Sequence variants of a minibinder against an AA1-like domain-containing protein

The target is an AA1-like domain-containing protein from Hypocreales.

Target sequence: MRTAVYTTLLAAITGYAAAGGEETITVSDLSIHKQGSPVGLKIESVKFKVTGADADNLECSGTNVAFPTPDDILPCGKSDYSWTLWAGEEGEEFRIMVYHDVGDSHADLRGWHDIPTVCDNSHGSGPADEICTQDKPVTWKIDGPVGSSPDL

Starting binder sequence: SLEGYTPGLQELIRLYRRLIRILKKNGFSKDYIRMAERGVRNNPQRLIEYLDNAFRELREEFKKRGMGKLLEELKKEFEKLKKEVLAERAAQQ

All structures and effects on binding described here come from computational prediction, not measurement.

What does G39A do in the binder's second helix, where Gly39 only grazes the target's Asn121 and Pro127? The variant ranks about the same, so the starting design remains the running best. The new methyl group rests on Pro127, but binder Met35 loses contact with target Leu41, and binder Asp31 comes near the like-charged target Glu93. These small effects may cancel.

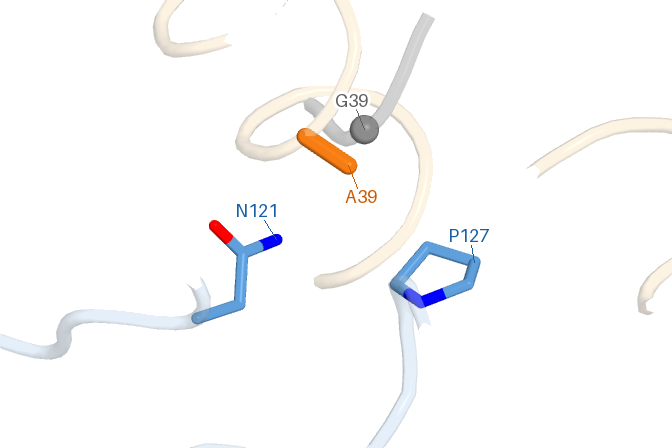
G39A beside target Asn121 and Pro127, with the old side chain gray, the new one orange and target residues blue. Only one of the repeated predictions is pictured each time, with dashes for its possible hydrogen bonds; the description keeps to bonds found in a majority of the models.

Tyr50, in the binder's third helix, lies against the target's loop residues Gly126 and Pro127. How does Y50V fare? It is predicted to bind more weakly. The variant cannot be placed reliably on the target, so its contacts are unknown. Valine branches close to the backbone and may suit this helical position poorly.

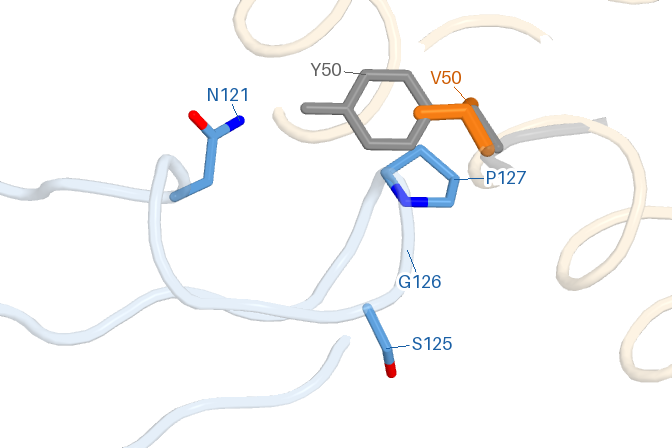
Y50V with target Asn121, Ser125, Gly126 and Pro127.

What happens when F28L, Y32F and R38H are combined? The binder's loop residue Phe28 touches target Pro38. In its second helix, Tyr32 covers target Gly36, Ser37, Pro38 and Ala128, while Arg38 forms a salt bridge with target Glu130 near target Lys34. The combination ranks worse and yields no dependable bound structure. Histidine is unlikely to preserve the salt bridge, but no single change can be blamed.

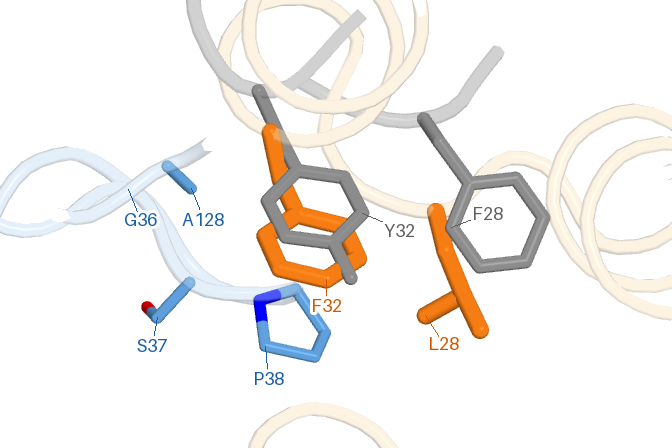
Y32F and F28L with target Gly36, Ser37, Pro38 and Ala128.

How does Y32Q affect the complex, given that binder Tyr32 sits against target Gly36, Ser37, Pro38 and Ala128? The change is predicted to destabilize it, and the binder's placement becomes uncertain. A flexible, polar glutamine probably cannot replace the broad ring that fits against these small residues.

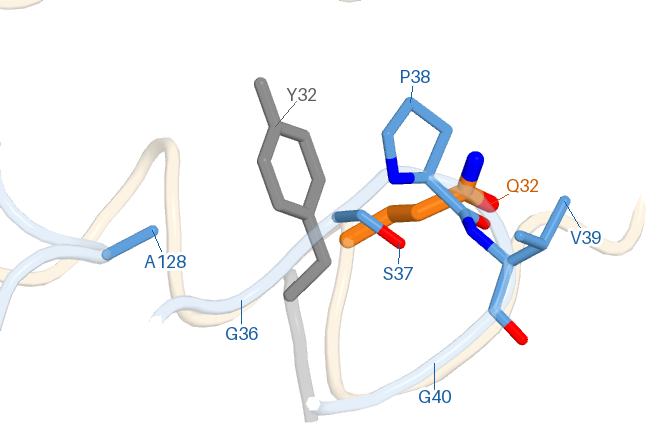
Y32Q, laid onto the earlier design's pose, with target Gly36 through Gly40 and Ala128.

Glu61, in the binder's third helix, leans on target Pro38 and Val39. What follows from E61M? It is predicted to impair binding. Methionine might seem a natural partner for these nonpolar residues, but no trustworthy bound arrangement emerges, so contacts cannot explain the result.

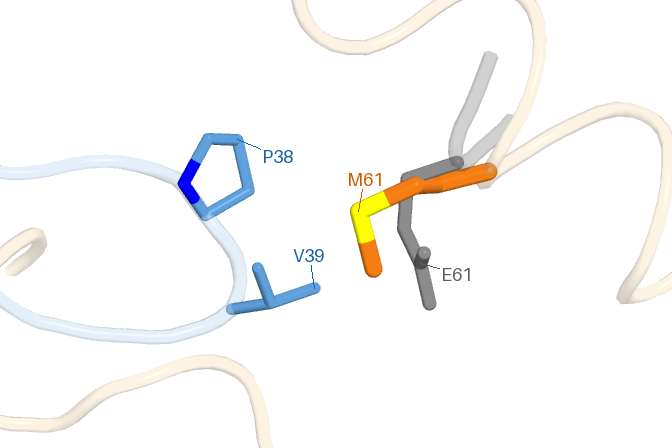
E61M beside target Pro38 and Val39.

What is the effect of A36Y, where Ala36 in the binder's second helix scarcely reaches target Pro127? This variant is predicted to bind far more tightly and becomes the running best. Tyr36 lies against Pro127, and the favorable pairing of an aromatic ring with proline is the likely reason. It apparently outweighs the loss of hydrogen bonds from binder Asn43 to target Asn121 and from binder Arg46 to the target's Gly124 backbone, and of binder Tyr50's contact with target Gly126.

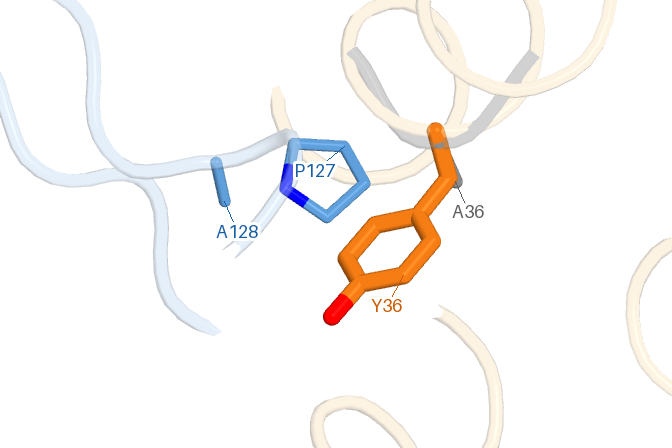
A36Y beside target Pro127 and Ala128.

With Tyr36 carried forward, how do M35A, Y50I and E61N perform together? Met35, in the binder's second helix, spans target Lys34, Gly36, Leu41, Ala128 and Glu130. Binder Tyr50 touches target Pro127, and binder Glu61 touches target Pro38 and Val39. The modelled interface deteriorates. Ile50 still meets Pro127, but Ala35 reaches only Ala128 and Asn61 only Pro38. Reduced packing is a plausible cause, though the changes are not separated.

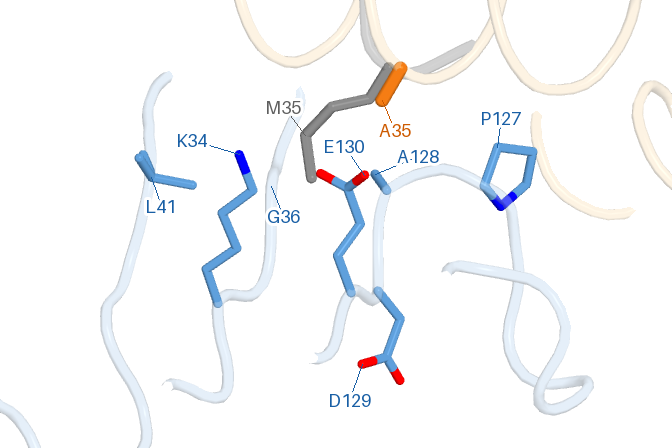
M35A with target Lys34, Gly36, Leu41 and Pro127 through Glu130.

F28Y adds a hydroxyl to the binder loop ring that rests on target Pro38. How does the variant rank? It ranks far worse than the running best. Tyr28 still touches Pro38, so the contacts do not explain the drop. One possibility is that the hydroxyl is partly buried without a polar partner.

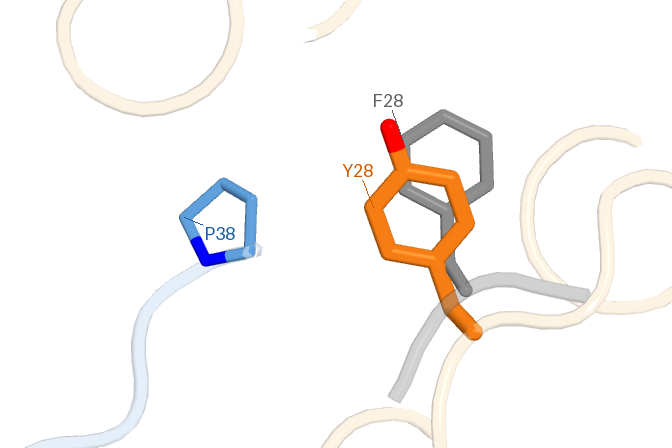
F28Y beside target Pro38, with the old binder laid onto the new pose.

Asn53, in the binder's third helix, hydrogen-bonds to the backbone of target Ser125. What does N53V do? It is predicted to improve binding and joins A36Y in the running best. Val53 gives up the hydrogen bond and only brushes target Ser125 and Gly126, so the contacts offer little explanation. A small nonpolar group may be easier to shield from water here than an amide.

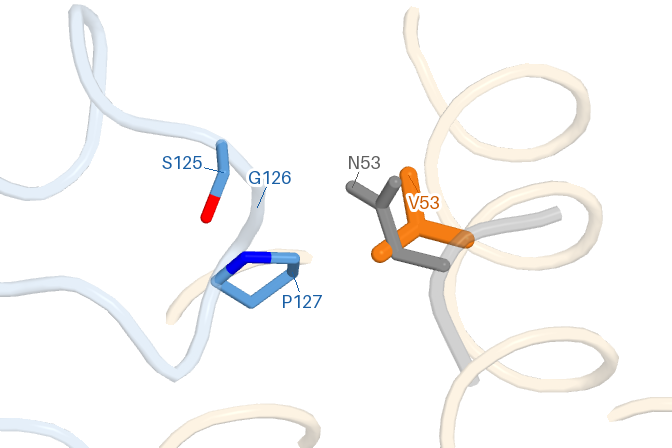
N53V with target Ser125, Gly126 and Pro127.

What comes of M35H, where the binder's methionine reaches across target Lys34, Gly36, Leu41, Ala128 and Glu130? The variant is predicted to bind far more weakly. His35 touches target Pro127, Ala128 and Glu130 and hydrogen-bonds to Glu130, but leaves Lys34, Gly36 and Leu41. Binder Arg38 loses its salt bridge to Glu130, and binder Asp31 loses Leu41. New contacts from binder Val53 and Glu57 to target Gly126 and Gln35, respectively, apparently cannot compensate. A rigid, polar ring probably fits this patch less well than flexible methionine.

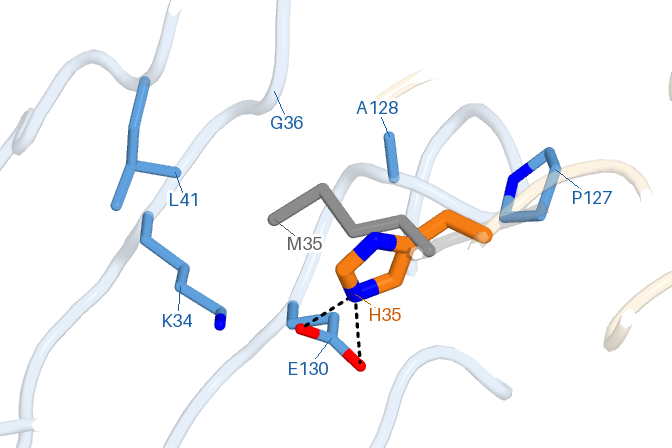
M35H with target Lys34, Gly36, Leu41, Pro127, Ala128 and Glu130.

Glu57, in the binder's third helix, makes only glancing contact with target Gln35 and Pro38. How does E57I compare? It ranks worse. Ile57 settles against Pro38, and binder Tyr36 and Val53 gain packing, but binder Met35 loses target Gly36 and binder Arg46 loses its hydrogen bond to the target's Ser122 backbone. The local gain may come at the expense of fit elsewhere.

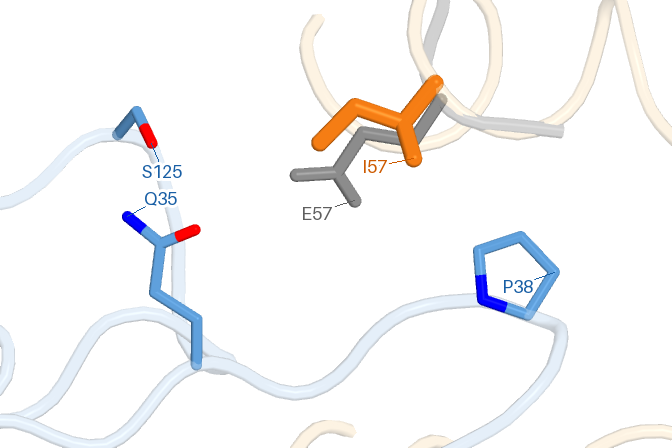
E57I with target Gln35, Pro38 and Ser125.

What happens with G39A, I48V and Y50D together? Binder Gly39 skims target Asn121 and Pro127, Ile48 in the binder's third helix has no lasting target contact, and binder Tyr50 rests on Pro127. The modelled interface improves greatly, and all three changes enter the running best. Ala39 meets Pro127, Asp50 lies against target Gly126 and Pro127, and Val48 stays out of contact. Binder Arg38 gains packing against target Cys119 and binder Asn43 a hydrogen bond to target Asp120, although binder Asp31 nears the like-charged target Glu93. The target loop may sit more snugly, but this variant alone cannot apportion the credit.

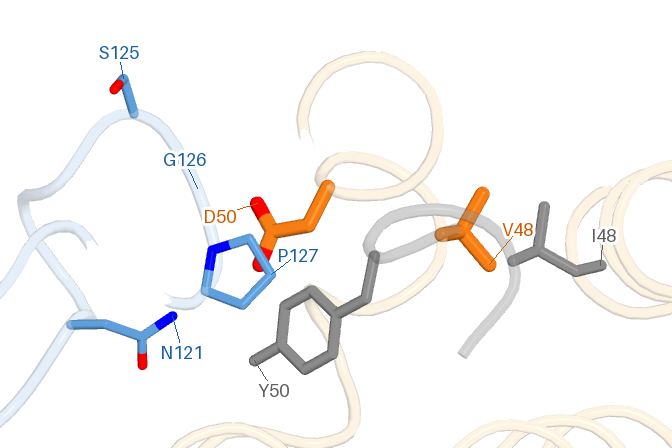
Y50D and I48V with target Asn121, Ser125, Gly126 and Pro127.

How does F28V fare, replacing the binder's ring against target Pro38 with a small branched side chain? It is predicted to destabilize the complex. Val28 still touches Pro38, but binder Asn43 loses its hydrogen bonds to target Asp120 and Asn121 and its contact with target Ser122. Phenylalanine may help seat the binder so that those more distant contacts can form.

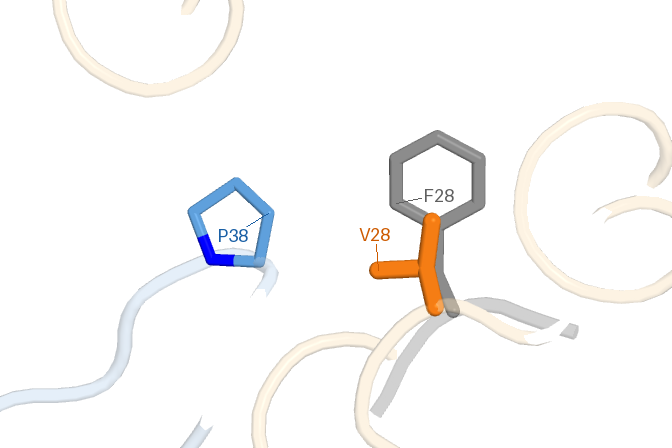
F28V beside target Pro38.

What do Y32F, A39V and A54S do in combination? Binder Tyr32 covers target Gly36, Ser37, Pro38 and Ala128, binder Ala39 meets target Pro127, and Ala54 in the binder's third helix has no consistent target partner. The variant ranks far worse. Phe32 and Val39 keep their predecessors' partners, and Ser54 grazes Pro127. Binder Met35 gains a backbone hydrogen bond to target Asn121 but loses target Leu41, while binder Asn43 loses its bonds to target Asp120 and Asn121. Extra bulk at 39 or the missing hydroxyl at 32 could contribute, but no change is isolated.

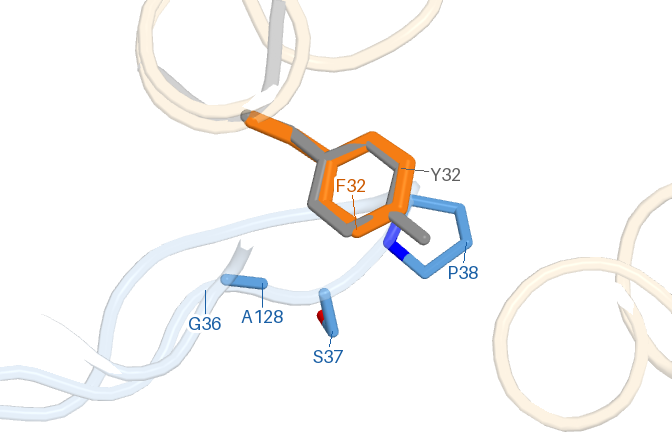
Y32F with target Gly36, Ser37, Pro38 and Ala128.

Phe78, in the binder's fourth helix, makes no sustained contact with the target. What is the effect of F78Y? It is predicted to impair binding. Tyr78 also stays off the target, yet binder Met35 loses target Leu41 and binder Arg46 loses its bond to the target's Asn121 backbone. The effect is presumably indirect, perhaps through the packing of the binder's own helices.

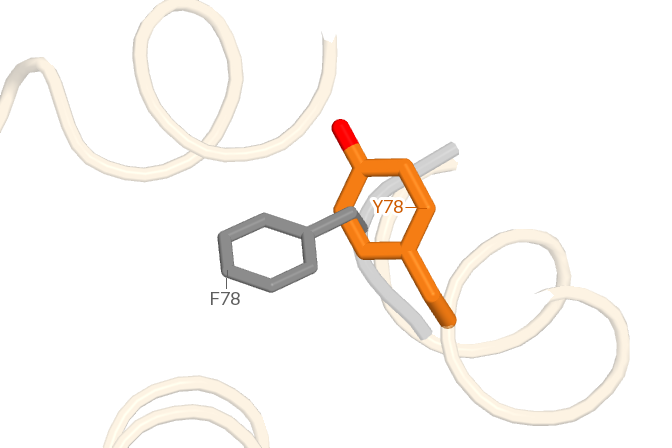
F78Y, with no target residue close enough to be drawn.

Binder Asp50 lies against target Gly126 and Pro127. What happens when D50Y restores the tyrosine while Ala39 and Val48 stay? The variant is predicted to bind more weakly. Tyr50 touches only Pro127, and the binder's Met35, Arg38 and Asn43 lose their respective contacts with target Gly36, Cys119 and Asp120. This comparison isolates a benefit from aspartate in this background, possibly because a short polar side chain lets the target loop settle closer.

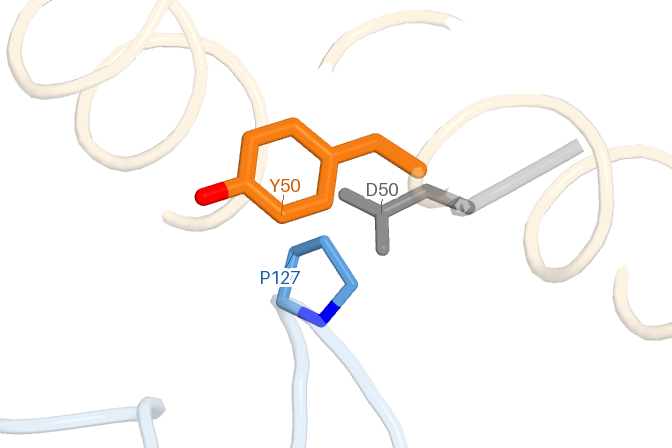
D50Y beside target Pro127, with the old binder laid onto the new pose.

Arg46, in the binder's third helix, hydrogen-bonds to the backbone of target Asn121, Ser122 and Gly124 and rests against Ser122. How does R46Q affect the interface? The modelled interface deteriorates. Gln46 holds no lasting target contact, binder Asn43 loses its bonds to target Asp120 and Asn121, and binder Met35 loses target Leu41, although binder Leu47 gains target Pro127. Glutamine probably lacks the reach and the array of hydrogen-bond donors needed to hold this loop.

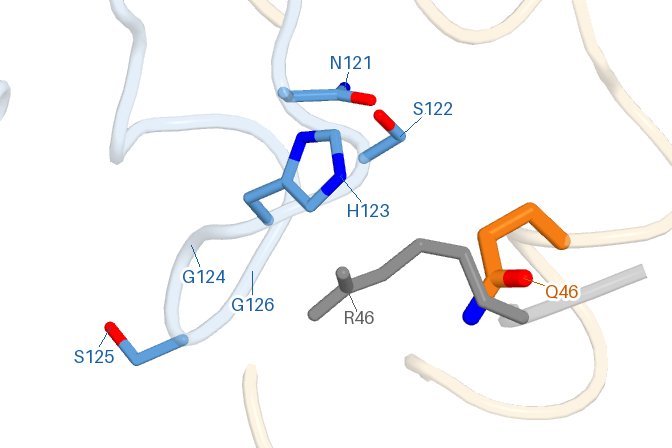
R46Q with target Asn121 through Gly126.

The best design overall carries A36Y, G39A, I48V, Y50D and N53V. It ranks far better than the start, and its interface is predicted with confidence.

Final binder sequence: SLEGYTPGLQELIRLYRRLIRILKKNGFSKDYIRMYERAVRNNPQRLVEDLDVAFRELREEFKKRGMGKLLEELKKEFEKLKKEVLAERAAQQ

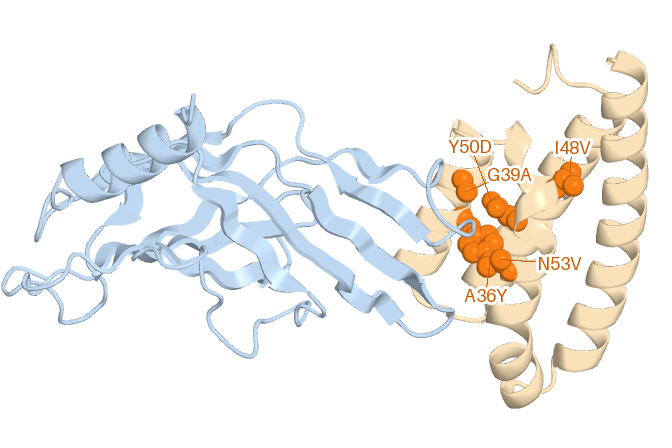
The whole final complex, with the target pale blue, the binder pale orange and the side chains that differ from the start as orange spheres.

The predictions favor a binder that holds both the target loop around Pro38 and the target loop from Asn121 to Ala128. At the first, they favor phenylalanine at binder position 28, tyrosine at 32 and glutamate at 57 and 61, alongside a backbone hydrogen bond from binder Ser29 to Pro38. Between the loops, the binder's flexible Met35 spans the surface while its Arg38 pairs with target Glu130.

At the second loop, the predictions favor tyrosine at binder position 36 against target Pro127, aspartate at 50 and valine at 53, with binder Arg46 donating hydrogen bonds to the target backbone and binder Asn43 bonding nearby. Binder Ala39 and Val48 are compatible, but neither shows a benefit of its own. The predictions disfavor polar replacements for binder Tyr32 or Met35, a shorter side chain at 46, valine at 28 or 50, an added hydroxyl at 28 or 78, and nonpolar replacements for the glutamates at 57 and 61.